# Shaping a minibinder to a glycosyltransferase surface

The surface we are looking at belongs to a Bradyrhizobium glycosyltransferase. It is a patch of helices bordered by loops, with aromatic and aliphatic side chains interspersed with arginines, and a helical minibinder of 72 residues lies across it. Every structure and outcome here comes from computational prediction, and none has been measured experimentally.

Target sequence: MTAWEDRLEQRLGAHDRFRVGLVWAGNPDHKNDHNRSMTLHTLAPLLDCDAQFVSLQKGVRDQDRAFLAERRDIVDLTEHLTDFSETAALISCLDLVITIDTSVAHLAGALAAPVWTLLPFNPDWRWLLERDDSPWYRSMRLFRQTTRGDWASVVEEVRRELEKQVTD

Starting binder: MIELIVKFVKLLMKALGIYDEDEPGDIELLLELKVEQDKEAAKDKEFQKDILKYMPDEIKEELEEVIKEINN

A model of the two together, with the target as the first chain:
Amino acid sequence: MTAWEDRLEQRLGAHDRFRVGLVWAGNPDHKNDHNRSMTLHTLAPLLDCDAQFVSLQKGVRDQDRAFLAERRDIVDLTEHLTDFSETAALISCLDLVITIDTSVAHLAGALAAPVWTLLPFNPDWRWLLERDDSPWYRSMRLFRQTTRGDWASVVEEVRRELEKQVTD
Amino acid sequence: MIELIVKFVKLLMKALGIYDEDEPGDIELLLELKVEQDKEAAKDKEFQKDILKYMPDEIKEELEEVIKEINN
Repeated sequence: MTAWEDRLEQRLGAHDRFRVGLVWAGNPDHKNDHNRSMTLHTLAPLLDCDAQFVSLQKGVRDQDRAFLAERRDIVDLTEHLTDFSETAALISCLDLVITIDTSVAHLAGALAAPVWTLLPFNPDWRWLLERDDSPWYRSMRLFRQTTRGDWASVVEEVRRELEKQVTD
Repeated sequence: MIELIVKFVKLLMKALGIYDEDEPGDIELLLELKVEQDKEAAKDKEFQKDILKYMPDEIKEELEEVIKEINN
């Protein structure tokens, strides 16, 4: 049993529920940050699903800090994510990663871990335009804005798809 | 041959923006994982053709040279 398996078992109990890792914002200094990132409040409807949610969000923005701190439905152990190998180990303990277009999407994809990547209306060219899969990562599924800036519709679609996964 | 496969994967990672990401990451770990994931595909001519189709122009020329060497 790895250190991350022990850590998650201590906080979540035995792995008998679906575990989802979450990333909702990238580096605020990234030139495309305003398009690819959302607030935790915007993502929050996803938390109504019958799953255990674990934050993969290193560096929580000021606007999300209070909201995250008061939530009891997201586990934040990100103080232990001291390098990318720790993030990889955590991802390997999860059933699904749901992330915006950040390095975590690429890490989950390179691990062949199940990952759903949320894309803005005009995504980076690497995600192409009219497909829900990625030629770069076989385990990745894409969820795209159909209206510029409309994360709420994307989150609702993701919520419905996640409900299907958790209704074993 | 392994050096050529690593070079191929490095170009893919550059095209994916991994080297240019402003978010911290262990590039070496990603390279190791991606090389293991793609090492057989890098030698497959259909995969090579498919990847070149999507590659941005600034990377395509260098990738074509690596592919020529892999196929020799």

In each round, a script makes substitutions in the binder's parent sequence, the best design so far, and we compare the two.

## The loop after helix 1

We begin with E21S+E23S. Binder E21 forms a salt bridge with target R36, while E23 has no lasting partner. The calculation has no real preference, so the parent stays. Neither serine holds on to the target, which suggests that this salt bridge is dispensable.

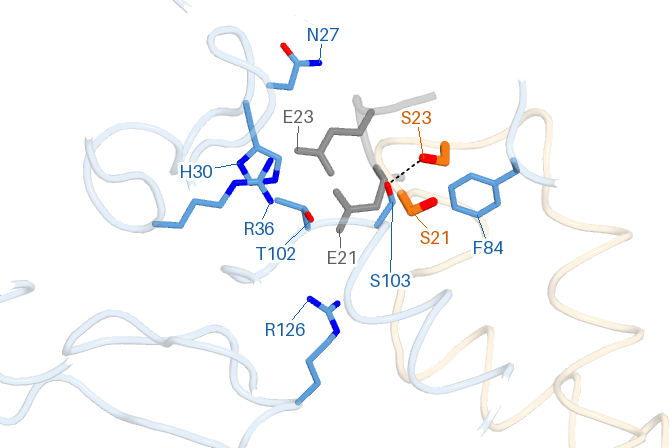
E21S+E23S near target R36 and R126, with old side chains gray, new ones orange and target residues blue. Only one of the repeated predictions is pictured each time, with dashes for its possible hydrogen bonds; some don't hold up in repeat predictions, and the text doesn't count them.

Next, E21Y+P24W replaces that same glutamate and a proline that makes no steady contact. Predicted binding is essentially unchanged. The tyrosine hydrogen-bonds to target D101, H106 and R126, and the tryptophan rests on F84, S103 and H106. But binder A15, L16 and D26 lose contacts, perhaps cancelling the gain.

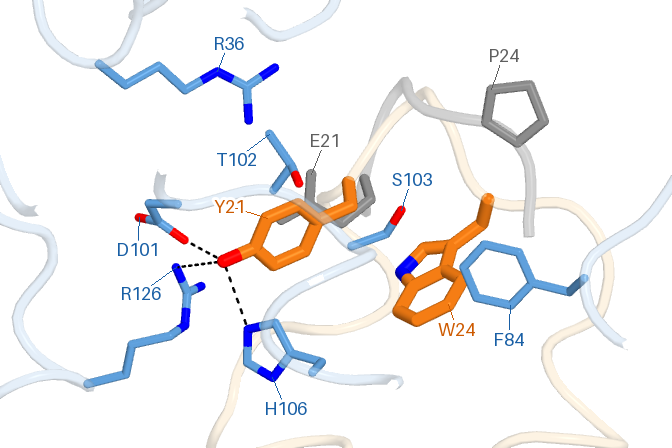
E21Y+P24W with target F84, D101, S103, H106 and R126.

## Helices 2 and 3

In L30Y+Y54P, the leucine sits against target F84 and L107, and the tyrosine lies on L128 and W136 while hydrogen-bonding to R131. The pair is disfavored by the calculation, and no reliable pose emerges. A larger ring may crowd position 30, or proline may disrupt helix 3.

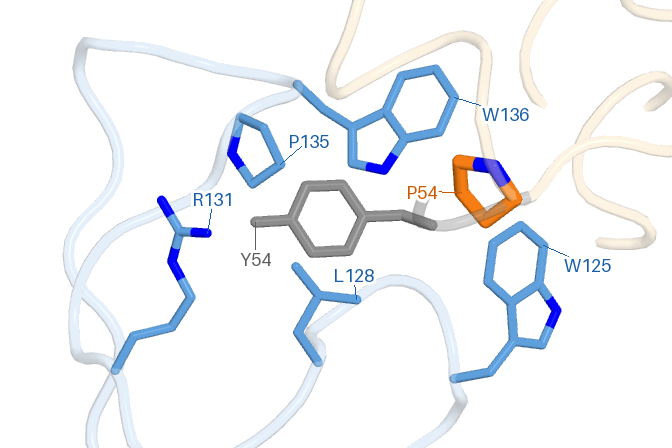
Y54P beside target L128, R131 and W136.

Now take Q37N+F47Y. The glutamine hydrogen-bonds to the backbone of target G109 and A110, and the phenylalanine has no stable contact. This variant is expected to be a stronger binder and becomes the parent. N37 keeps the bond to A110, lies against L111 and A112, and bonds to R138 through its own backbone. Y47 meets target R138 and bonds to the P135 backbone. Either residue could be helping to secure this edge.

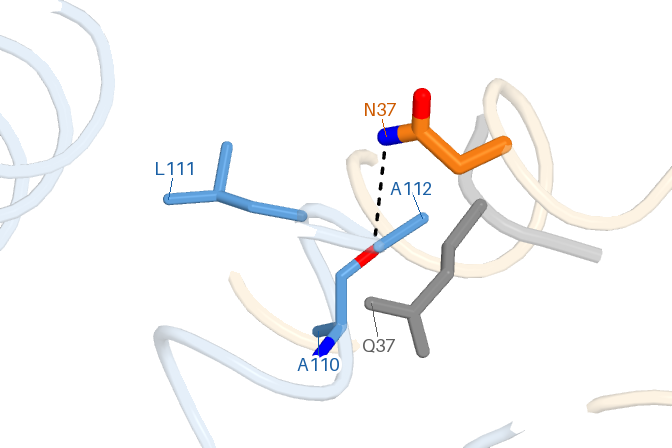
Q37N with target A110, L111 and A112.

I18M+N37D changes that asparagine, along with an isoleucine resting on target H106. The calculation strongly disfavors it and cannot place the binder with confidence. Aspartate lacks the amide that donates a hydrogen bond to a backbone carbonyl, a plausible cause, though the methionine may contribute.

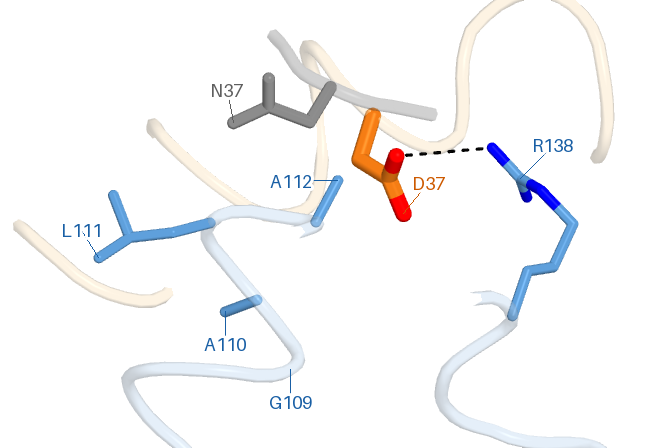
N37D among target A110, L111, A112 and R138.

With L30P+L33V we alter the leucines covering target F84, H106 and L107, and A110 and L111, respectively. We get a much weaker expected binder with no dependable pose. Proline probably distorts helix 2, and valine's own effect cannot be separated out.

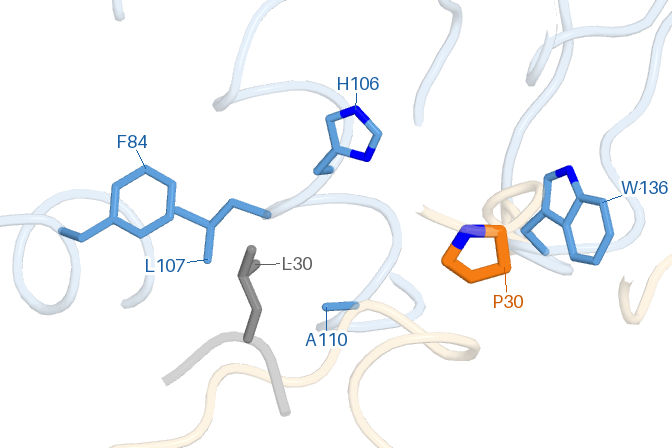
L30P with target F84, H106 and L107.

A41E replaces an alanine that sits against target R138. It is heavily disfavored by the calculation, leaving the pose uncertain. You might expect a salt bridge, but there may be room here only for a small side chain.

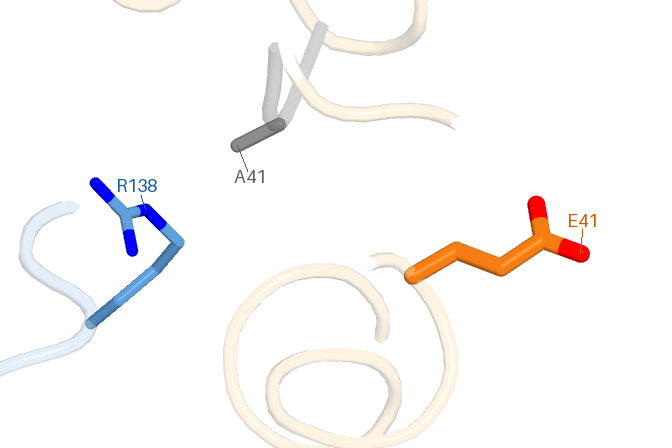
A41E next to target R138.

## The loop and the end of helix 1

D22H changes an aspartate that only grazes target K31. The calculation favors it, and we carry it forward. Histidine settles against target F84 and S103, while binder E21 no longer sits near the like-charged target D124. A ring with polar nitrogens seems well suited to an aromatic neighbor beside a hydroxyl.

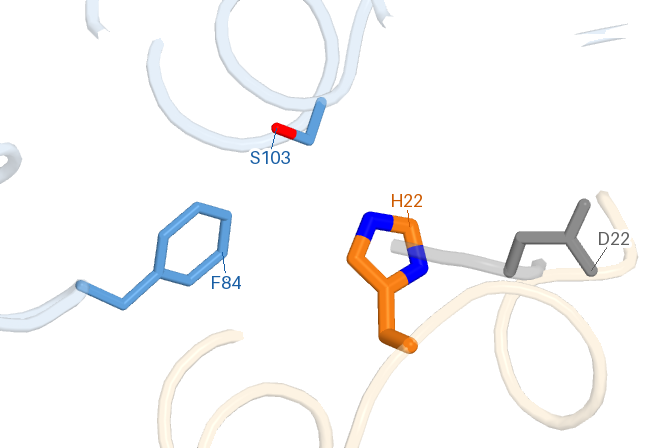
D22H with target F84 and S103.

Consider L16F+Y54N. The leucine nestles among target R126, W136 and Y137, and the tyrosine covers L128 and W136. The result is expected to be a weaker binder. Both new residues keep these partners, and F16 adds target H106, so the contacts offer little explanation. Asparagine may cover the hydrophobic surface less well, or phenylalanine may fit awkwardly.

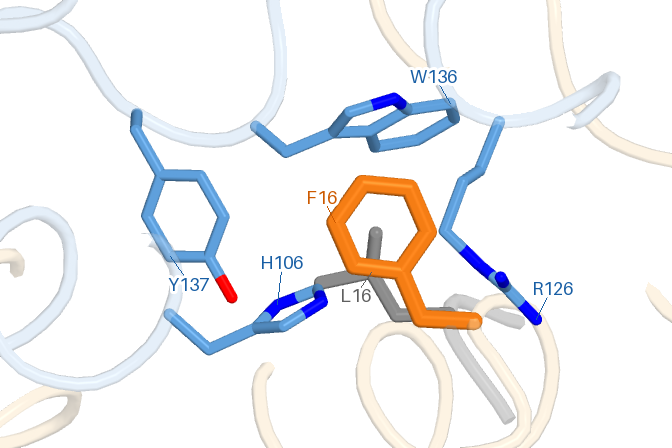
L16F among target H106, R126, W136 and Y137.

## Around the target's tryptophans

K34E reverses the charge of a lysine that lies along target A110 and Y137 and hydrogen-bonds to the W136 backbone. Expected binding is far weaker. Glutamate retains only A110, and binder N37 and Y47 also lose contacts. The likely lesson is that a backbone carbonyl needs a donor, which lysine supplies and glutamate cannot.

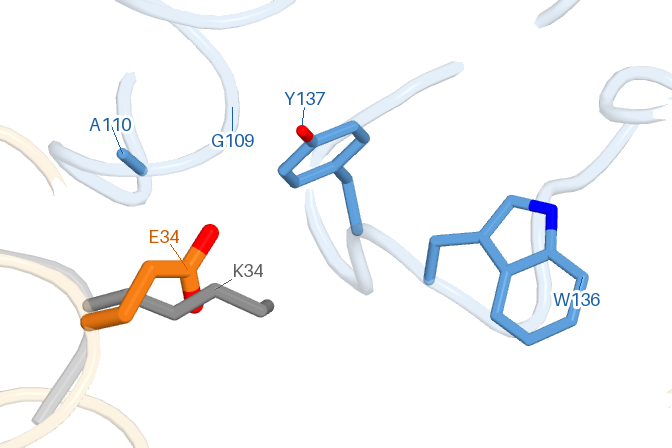
K34E with target A110, W136 and Y137.

In A15F, the original alanine just brushes target W125. This substitution is disfavored by the calculation. The ring reaches both W125 and W136, but binder P56 loses its contact with W125, so the newcomer may be displacing a useful partner.

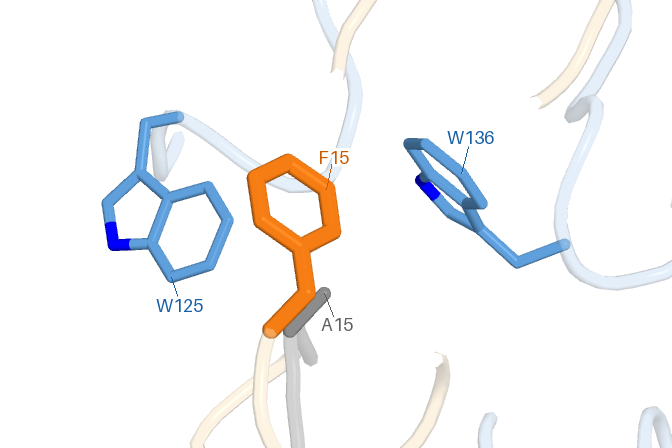
A15F with target W125 and W136.

For E21L+Y47L, the parent's glutamate now pairs with target R126, and its tyrosine touches R138 and bonds to the P135 backbone. The calculation rates the two designs about equally, and we keep the parent. L21 hardly reaches R126, while L47 still contacts P135 and R138. Apparently neither polar interaction is essential.

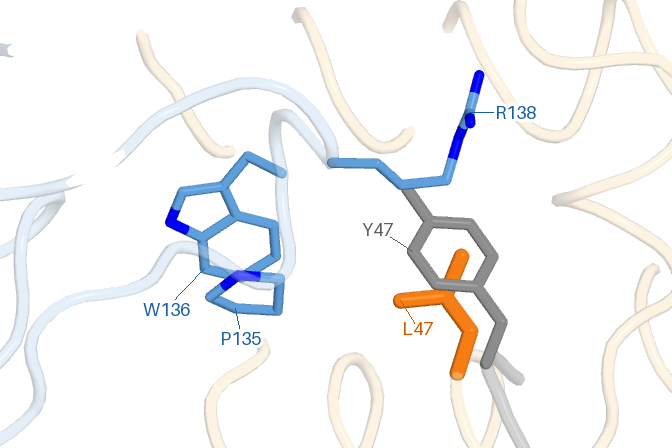
Y47L beside target P135 and R138.

D50F replaces an aspartate salt-bridged to target R131. Here we expect a weaker binder. Phenylalanine lies against R131 and P135, but that packing evidently fails to repay the lost charge pairing.

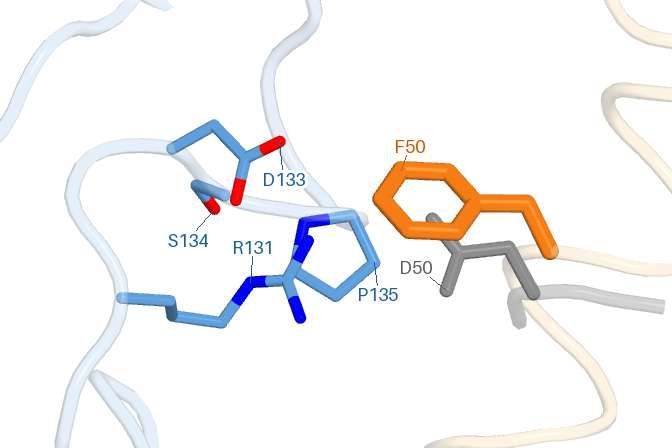
D50F with target R131 and P135.

Then comes P56S, at the proline resting on target W125. The calculation disfavors it. Serine makes no persistent contact, and just as with A15F, losing the proline's contact with the tryptophan accompanies a poorer prediction.

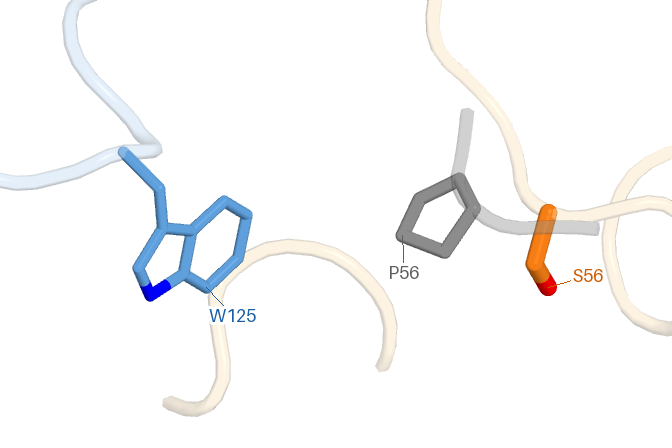
P56S next to target W125.

## Helix 2 and its neighbors

G17A+L33P alters a loop glycine at the fringe of target R126 and the leucine over A110 and L111. It is sharply disfavored by the calculation, with no trustworthy pose. Proline may break helix 2, although the loop could also need glycine's flexibility.

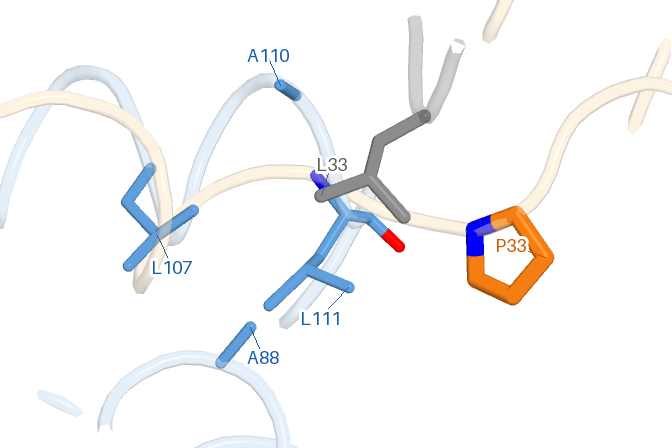
L33P with target A88, L107, A110 and L111.

In D26E+K45P, the aspartate touches target F84, and the lysine has no regular partner. The pair is favored by the calculation and gives us a new parent. E26 still touches F84, P45 makes no steady contact, and binder Y47 loses its hydrogen bond. These contacts do not explain the gain, which might come from the binder's own shape.

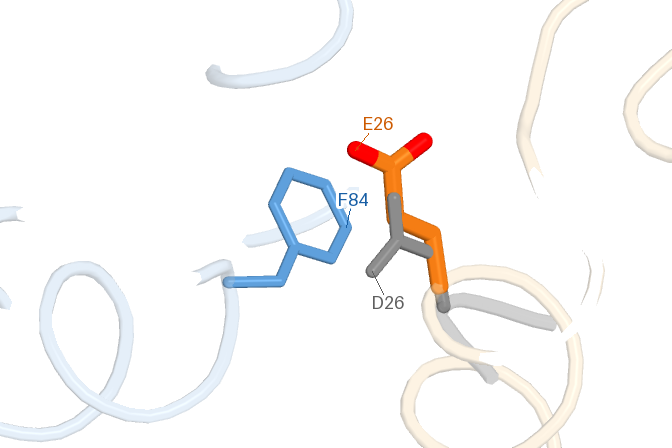
D26E beside target F84.

I18L+L33A changes the isoleucine on target H106 and the leucine on A110 and L111. A stronger binder is expected, and both substitutions stay. Each keeps its partners, while binder H22 gains a hydrogen bond to target S103 and D50 contacts P135. Alanine, small and helix-friendly, may let helix 2 seat better, though L18 could equally deserve the credit.

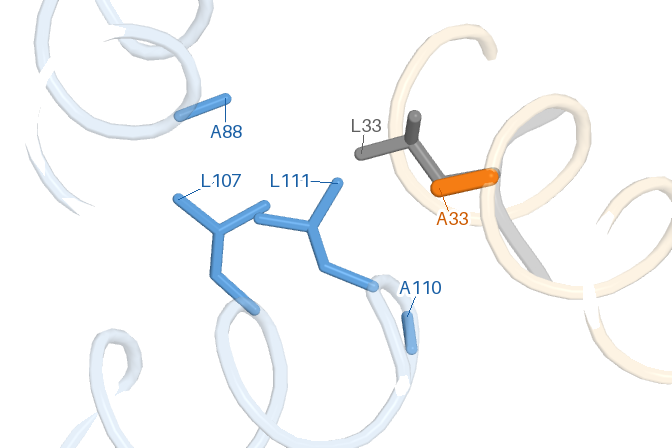
L33A with target A88, L107, A110 and L111.

## The whole interface

The best design combines I18L+D22H+D26E+L33A+Q37N+K45P+F47Y. It is expected to be a much stronger binder than the start, and its interface is predicted with confidence.

Final binder: MIELIVKFVKLLMKALGLYDEHEPGEIELLLEAKVENDKEAAKDPEYQKDILKYMPDEIKEELEEVIKEINN

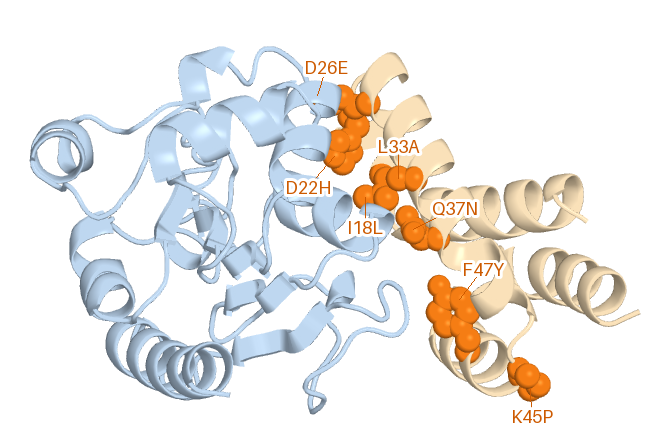
The final complex, with the target pale blue, the binder pale orange and side chains that differ from the start as orange spheres.

So what does this target want? The predictions favor hydrophobic cover: binder L29 and L30 over target F84, L18 on H106, and L16, I51, Y54 and M55 around W136. They favor proline at binder position 56 against target W125, histidine at 22 beside F84 and S103, and small residues at 15 and 41. Alanine also suffices at 33.

Among polar contacts, they favor donors at binder positions 34 and 37 facing the target backbone, and an acid at 50 facing target R131. Position 21 tolerates varied side chains, and 47 accepts leucine as well as tyrosine.

The predictions argue against glutamate at binder positions 34 and 41, and against bulky rings at 15 and 50. With less certainty, since these came in pairs, they also discourage aspartate at 37 and proline within the contacting stretches of helices 2 and 3.